# Designing a minibinder against an MGMT family protein

The target is an MGMT family protein from the Cyanobacteriota/Melainabacteria group: MTLPAKVKKSKNLSPFEHVYEIVRKIPRGKVCTYGEISRRMNKRLSAAAVGWAMNALGNEKTVSKYNSDNVPWHRVINSKGKLSTHHESAELGDDGRPFKLQRVLLEKEGVRFGRDESIDLNEFLWTE

The starting design is a 72-residue minibinder: QKSPPFGGFDEFDPEDAESMESDMEEFLSENPGFAEQLEQMLEELAKSASPEMREVLERLIRQIQEFMQQQQ

Predicted starting complex, target first:
Amino acid sequence: MTLPAKVKKSKNLSPFEHVYEIVRKIPRGKVCTYGEISRRMNKRLSAAAVGWAMNALGNEKTVSKYNSDNVPWHRVINSKGKLSTHHESAELGDDGRPFKLQRVLLEKEGVRFGRDESIDLNEFLWTE
Amino acid sequence: QKSPPFGGFDEFDPEDAESMESDMEEFLSENPGFAEQLEQMLEELAKSASPEMREVLERLIRQIQEFMQQQQ
Repeated sequence: MTLPAKVKKSKNLSPFEHVYEIVRKIPRGKVCTYGEISRRMNKRLSAAAVGWAMNALGNEKTVSKYNSDNVPWHRVINSKGKLSTHHESAELGDDGRPFKLQRVLLEKEGVRFGRDESIDLNEFLWTE
Repeated sequence: QKSPPFGGFDEFDPEDAESMESDMEEFLSENPGFAEQLEQMLEELAKSASPEMREVLERLIRQIQEFMQQQQ
């Protein structure tokens, strides 16, 4: 029970909360890009601002009902089909590469990475 | 669960530069407690950014710094 839906005080979500609601709709095993989320919002936010909203999910000082447990942030990637990680752990994974939690979560959902570490958007992009 | 940082700047669109500045003002209004963390993230991104991207990042960083000064 990470997010009770008991009370909605306002019908209007902030643009940043709107990002989280779009992301929550991305199906398991599919991905979306920052630019596509921006487009689905009728460009109310730039793709960069979508990224800021995603980064804010990890903030311990959140006042929002959205967090990294109830928003599938791992399903959001860049337009090249690659993960955007700026604070990669120095720890190495089982394959000798830097640990990337996002990749682990996506692979558990059946998303595959090619040899250039990109995801085939023709196969995995959420198209609805 | 911990979330790793996401960079919406890996493939920024130069046509979005002005909207990024407007979005930053709105973001800080909605997320004032994130200002310091966002500044640090943008400063780190600027270290490896192209010159065009770095200029945009530096403007956004100044917006955050001015915001934080006004909160004092």

The site centers on a helical stretch of the target from A47 to A56, with exposed W52, bordered by F16 and polar loops containing S46 and S84. The binder initially meets it with an N-terminal loop and four helices. Nothing here has been made or tested, so every structure and binding effect is a prediction.

Each variant mutates the baseline, the best design so far. Mutations come in groups, so explanations involving any one of them are inferences.

## Variant 1

What does F6->Y/D10->V/M41->H do to the starting design?

Result: It is predicted to bind far more weakly, with no reliable pose. Valine cannot keep the hydrogen bond from D10, in binder helix 1, to target S84. The other mutations add polarity where binder F6 and M41 meet target N55.

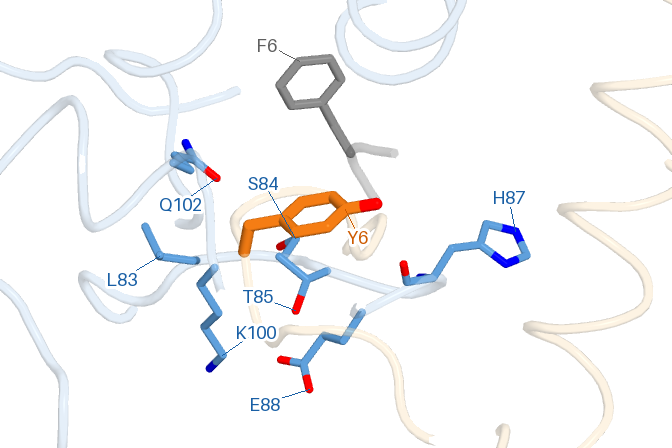
F6->Y, laid onto the baseline pose near target S84, T85 and H87, with the old side chain gray, the new one orange and target residues blue. Throughout, dashed lines are the polar contacts of just the one model drawn; the text follows the consensus of the predictions, so the two can differ.

## Variant 2

How does P4->A/G7->Y/E26->Y compare with the baseline?

Result: It is a poorer predicted binder. Binder Y7 gains a backbone hydrogen bond with target S84, but A4 gives up proline's packing against target W73. In helix 2, Y26 still covers target P15 and F16 but lacks the charge for a salt bridge with target R44. Binder E30 also leaves that F16.

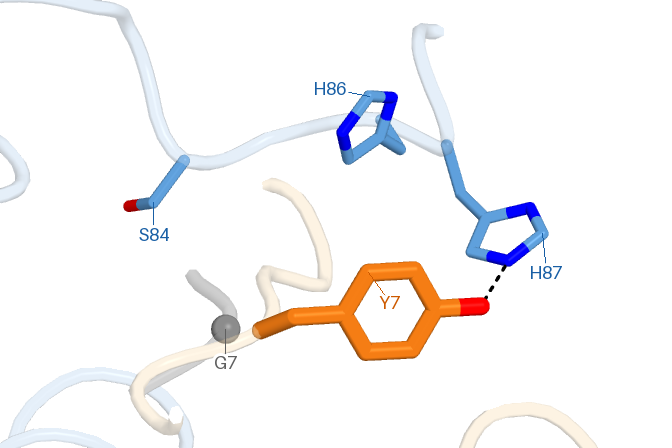
G7->Y beside target S84, H86 and H87.

## Variant 3

What follows from the hydrophobic substitutions D10->L/E44->I/L60->F?

Result: A large predicted loss follows, and the binder's position becomes uncertain. Leucine at 10 cannot hydrogen-bond to target S84. In helix 4, phenylalanine may be too bulky where L60 rests on target W52. Binder E44 has little contact to lose.

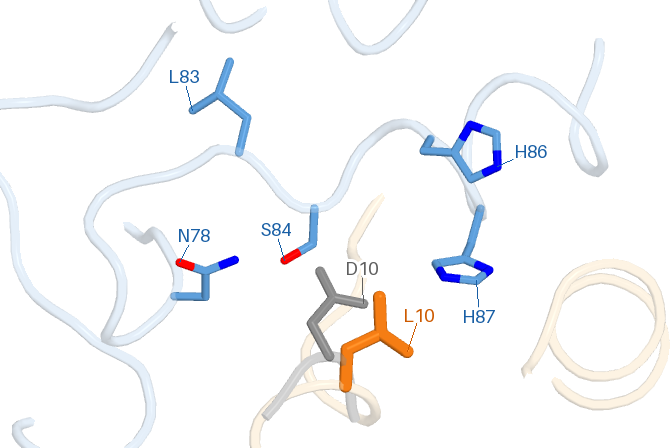
D10->L near target N78, S84 and H86.

## Variant 4

How does G7->L/D10->S/M20->L, in helices 1 and 2, fare?

Result: It is predicted to bind worse. Binder L7 packs against target Y34, L20 trades target A48 for W52, and E11 gains a hydrogen bond to target S79. However, binder S10 loses the bond to target S84, perhaps because serine is shorter than aspartate and uncharged.

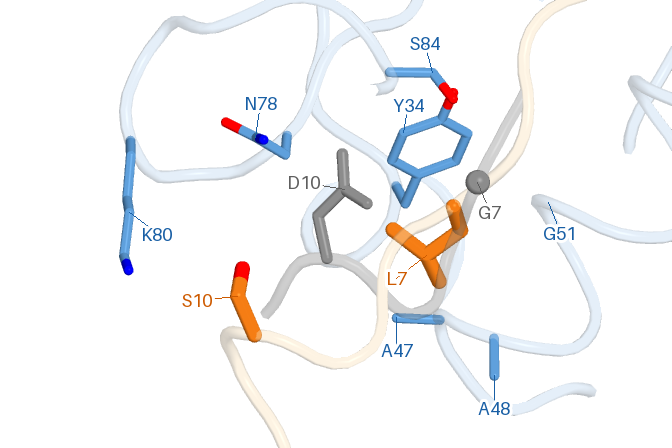
G7->L and D10->S near target Y34, N78 and S84.

## Variant 5

What is the effect of introducing tyrosines with F9->Y/D16->Y/L42->Y?

Result: The variant is a far poorer predicted binder, without a dependable pose. Binder F9 lies against target A48 and W52, a nonpolar patch that may not suit a hydroxyl. Binder D16 and L42 have little or no target contact, so any harm there could involve the fold.

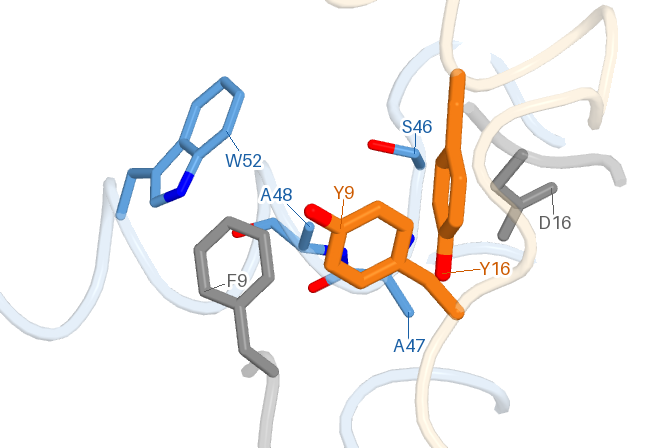
F9->Y and D16->Y, laid onto the baseline pose near target A48 and W52.

## Variant 6

Where does S3->A/P5->S/F27->Y leave the design?

Result: It is predicted to bind much worse, and no convincing complex emerges. Loop residues S3 and P5 only graze the target, whereas F27 in helix 2 nestles among target F16, W52 and A56. Burying a hydroxyl there is a plausible cost.

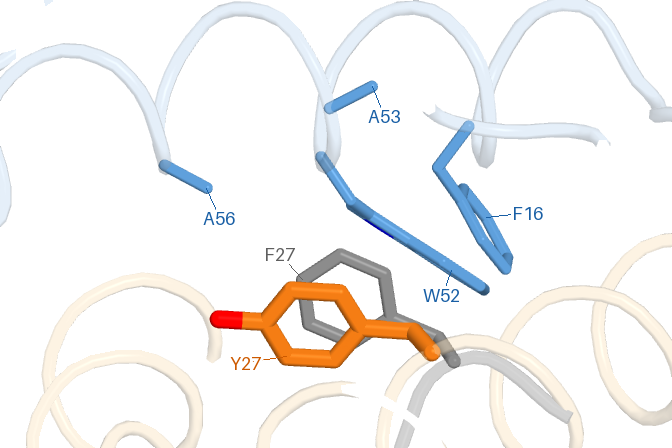
F27->Y, laid onto the baseline pose among target F16, W52 and A56.

## Variant 7

What happens with G7->D/D10->E/F27->M?

Result: The predicted loss is large. Binder D7 picks up a hydrogen bond to target S84, which the longer E10 now only brushes. Binder M27 keeps target F16 and W52 but exchanges A56 for L45. Binder F9 and E26 also lose packing, on target A48 and F16 respectively, suggesting a looser hydrophobic fit.

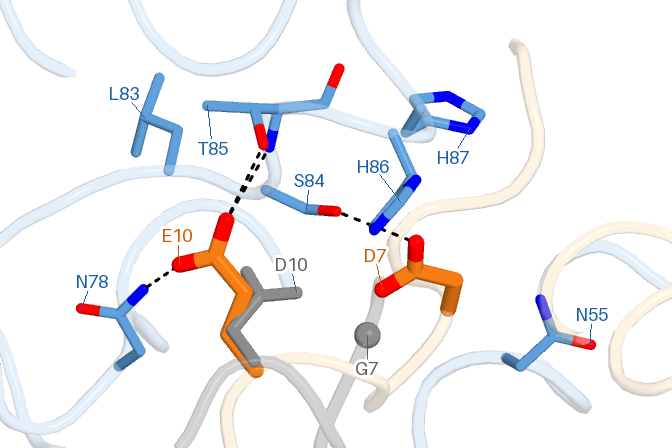
D10->E and G7->D near target N78, S84 and H86.

## Variant 8

How does P4->L/P5->Y/F34->Q affect the design?

Result: Predicted binding is about unchanged, and the baseline stays. Binder L4 loses contact with target W73, which Y5 merely skims. In helix 3, Q34 keeps target A56 and N59 while releasing N55. This partly polar edge seems able to accept an amide in place of a ring.

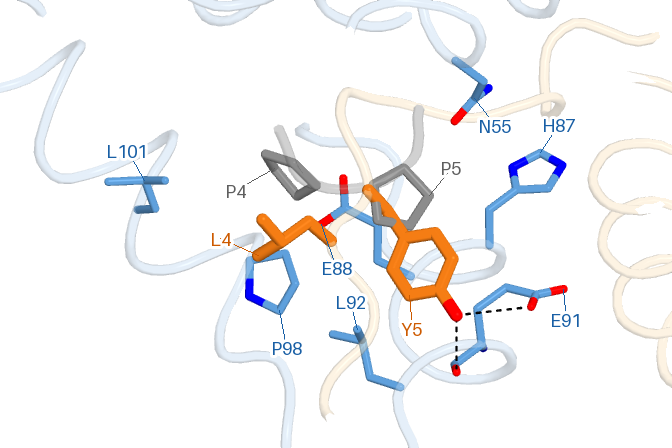
P5->Y and P4->L near target N55, E91 and L101.

## Variant 9

What comes of Q1->N/P5->N/D23->Y?

Result: The variant is predicted to bind far more weakly and has no trustworthy pose. D23, in binder helix 2, hydrogen-bonds to both the side chain and backbone of target S46. A bulky tyrosine is unlikely to reproduce that compact arrangement. Shortening binder Q1 may also cost its packing against target L101.

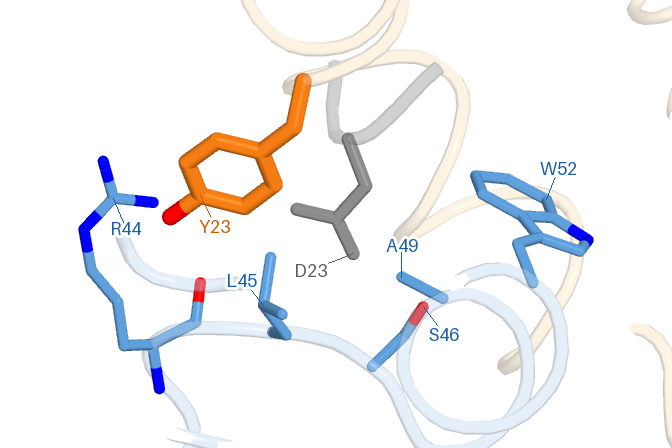
D23->Y, laid onto the baseline pose beside target L45, S46 and A49.

## Variant 10

How do the loop mutations K2->H/P5->N/F12->M fare?

Result: They give a better predicted binder, which becomes the baseline. Flexible binder M12 reaches target A48, where F12 had no lasting contact, while F9 lets go of that alanine. Binder H2 makes no stable contact, and N5 only grazes target Y34 and W73, so the contacts explain little of the gain. P5->N also appears in variant 9, pointing to the other mutations there as the problem.

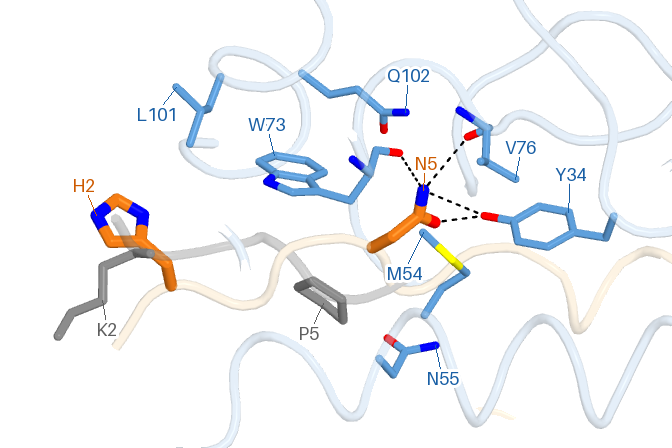
P5->N and K2->H near target Y34, N55 and W73.

## Variant 11

What does S3->F/P4->R/G8->F do to this baseline?

Result: It is predicted to bind more tightly, and all three mutations are carried forward. In helix 1, F8 fills space that glycine left open against target Y34, A48, G51 and W52. Binder F3 packs against target W73 and makes a backbone hydrogen bond to target E91, while R4 only skims target N55. The rings plausibly help by burying nonpolar surface.

The pose also shifts. Binder E30 hydrogen-bonds to target S14 and L60 meets target W52, while binder F6 and F9 lose their packing on target N55 and W52 respectively.

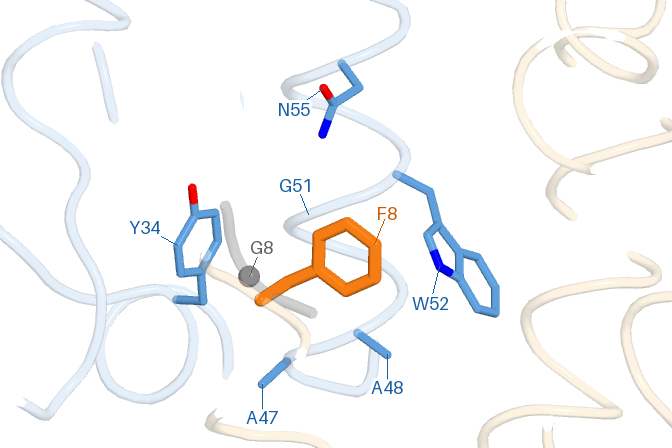
G8->F among target Y34, A48, G51 and W52.

## Variant 12

What is the outcome of F8->M/E26->D/E44->D?

Result: It is a much poorer predicted binder. Binder M8 keeps target Y34, G51 and W52 but misses A48, and the shorter D26 keeps target F16 but misses P15. Binder L60 leaves target W52, though E11 gains target A47. Position 44 stays off the interface. Thinner packing may contribute, but these modest changes do not fully explain the drop.

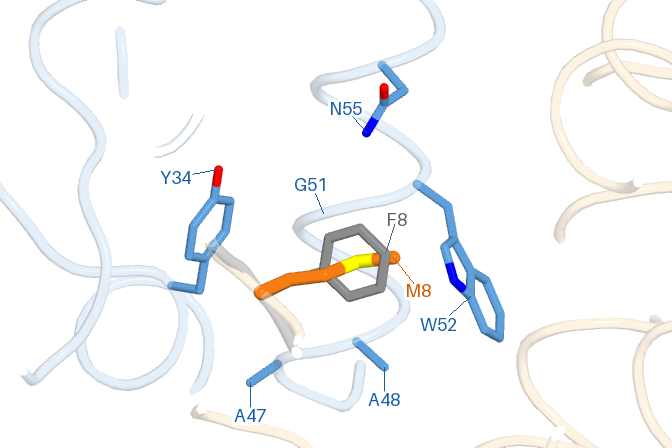
F8->M among target Y34, A48, G51 and W52.

## Variant 13

How does F27->M/N31->A/L42->F compare?

Result: It is predicted to bind worse. Binder M27 keeps target F16 and W52 and exchanges A56 for L45, A49 and A53. Binder A31 packs against target F16 and T62, and F42 against target W52. Meanwhile, binder F8 loses target A48, and E11 bonds to target S79 but loses the G35 backbone. The added packing may come at the expense of helix 1's fit.

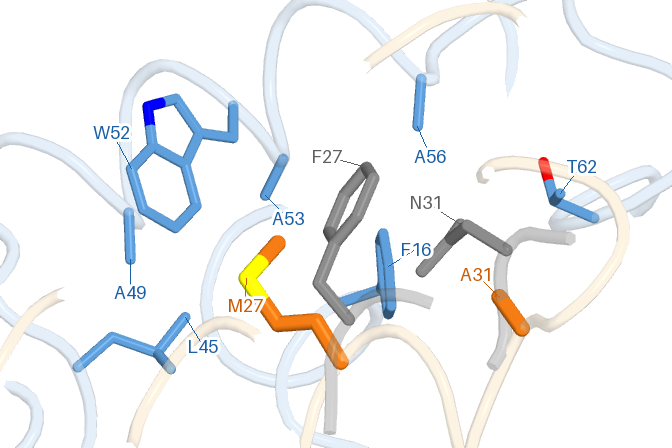
F27->M and N31->A near target F16, W52 and T62.

## Variant 14

What does F9->V/E21->L/E30->A bring?

Result: It brings a predicted loss. Binder positions 9 and 21 have no lasting target contact before or after. At the end of helix 2, A30 still touches target F16 but cannot hydrogen-bond to target S14. Binder F34 also slips off target N59. These losses may outweigh binder E11's added contacts with target A47 and S79.

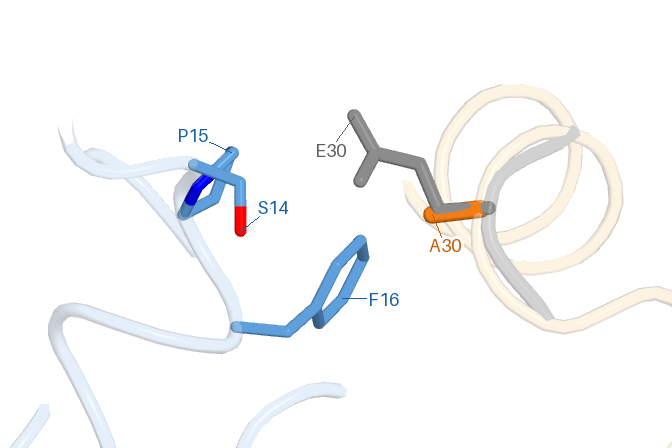
E30->A beside target S14, P15 and F16.

## Variant 15

What happens with D23->W/M24->D/F34->I, in helices 2 and 3?

Result: The design is predicted to bind far worse, with no credible placement. Tryptophan lacks the carboxylate that binder D23 offers target S46, and D24 puts a charge where methionine packs against target W52. Branched I34 may also cover target N55, A56 and N59 less well than phenylalanine.

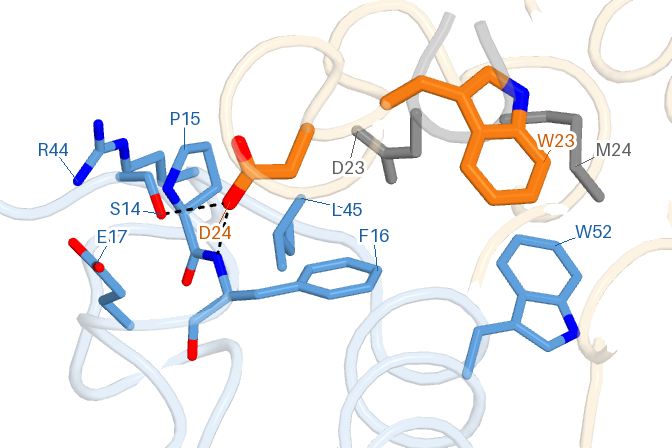
D23->W and M24->D near target F16, L45 and W52.

## Variant 16

How does Q1->N/D23->T/F27->M fare?

Result: It shows a large predicted loss, and the pose is unresolved. Binder Q1 hardly touches the target in this baseline. F27->M retains a pose in variants 7 and 13, so suspicion falls on T23, whose hydroxyl may not replace aspartate's hydrogen bonds to target S46.

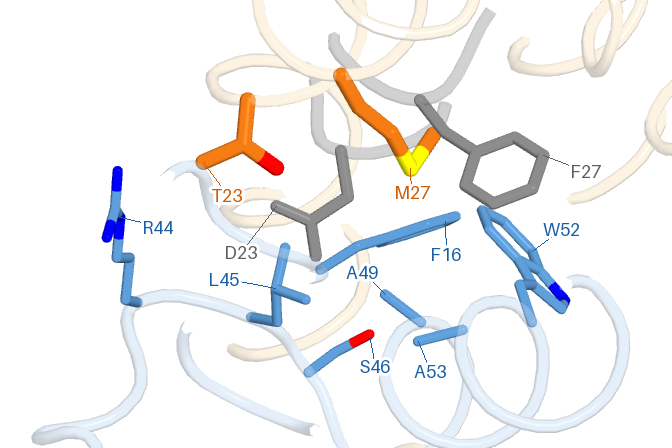
D23->T and F27->M near target F16, S46 and W52.

## Variant 17

What is the effect of F3->N/D23->N/E44->L?

Result: The variant is predicted to bind much more weakly, and its placement is uncertain. Binder N3 lacks the ring that rests on target W73, while E44 has no stable contact to lose. Binder N23 keeps aspartate's size but replaces a hydrogen-bond acceptor with a donor and removes the charge, which may suit target S46 poorly.

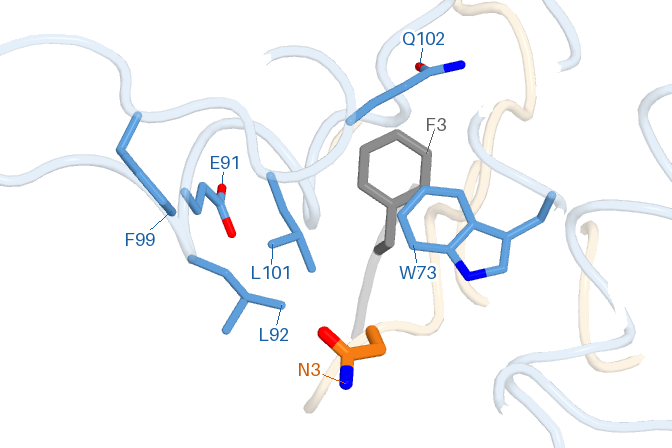
F3->N near target W73, E91 and F99.

## Variant 18

Where does R4->W/E26->Y/P32->R leave the design?

Result: It is a far poorer predicted binder. Binder W4 hydrogen-bonds to the backbone of target M54 and N55 and packs against target N55, G58, S68 and W73. The pose shifts, and binder F6 gains target M54, W73 and S84.

However, binder N5 loses its hydrogen bonds to target Y34 and N55, F8 leaves target Y34, and Y26 leaves target F16. Binder R32 makes no lasting contact. The new contacts appear to displace more useful ones.

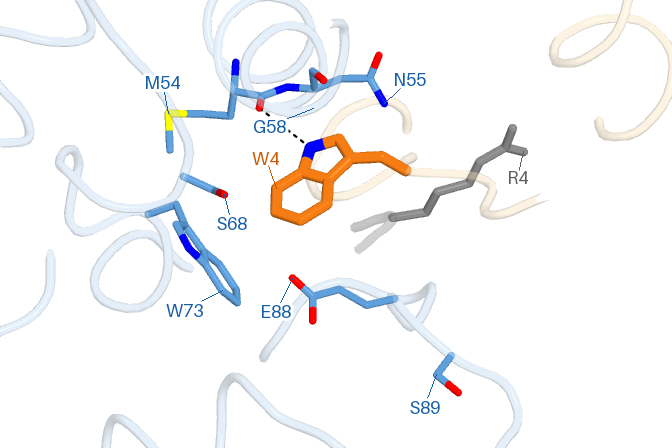
R4->W among target M54, N55, G58 and W73.

## The final design

The best design is variant 11, carrying K2->H/S3->F/P4->R/P5->N/G8->F/F12->M: QHFRNFGFFDEMDPEDAESMESDMEEFLSENPGFAEQLEQMLEELAKSASPEMREVLERLIRQIQEFMQQQQ

It is predicted to bind far better than the starting design, and its modelled interface is confident.

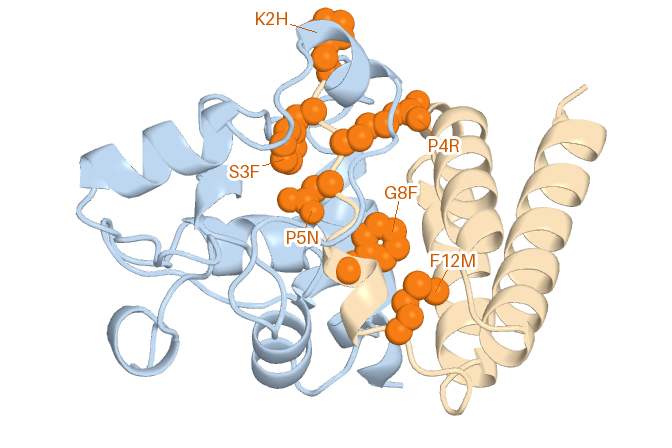
The final complex, with the target pale blue, the binder pale orange and side chains that differ from the start as orange spheres.

## What this target wants

The predictions favor nonpolar coverage of target W52 and its neighbors. Binder F8 and F27 provide aromatic packing, supported by M24, L38 and L60 on W52 and by M12 and M20 on target A48. At the edges, binder F3 covers target W73, and F34 and M41 meet target N55, although position 34 appears to tolerate glutamine.

Around this patch, the predictions favor well-placed polar groups. Binder D23 bonds to target S46, and every variant replacing it lacks a reliable pose. Binder D10 ends up bonding to target N78 and forming a salt bridge with K80. Binder E11 bonds to the backbone of target Y34, G35 and S79, and N5 to target Y34 and N55. Binder E26 and E30 flank target F16, with E30 also bonding to target S14.

The predictions weigh against replacing binder G7, D10, D23, E26 or F27, and against adding polarity beside target W52, though no single mutation is tested alone. They also caution against bulk that gains new contacts while disrupting existing ones.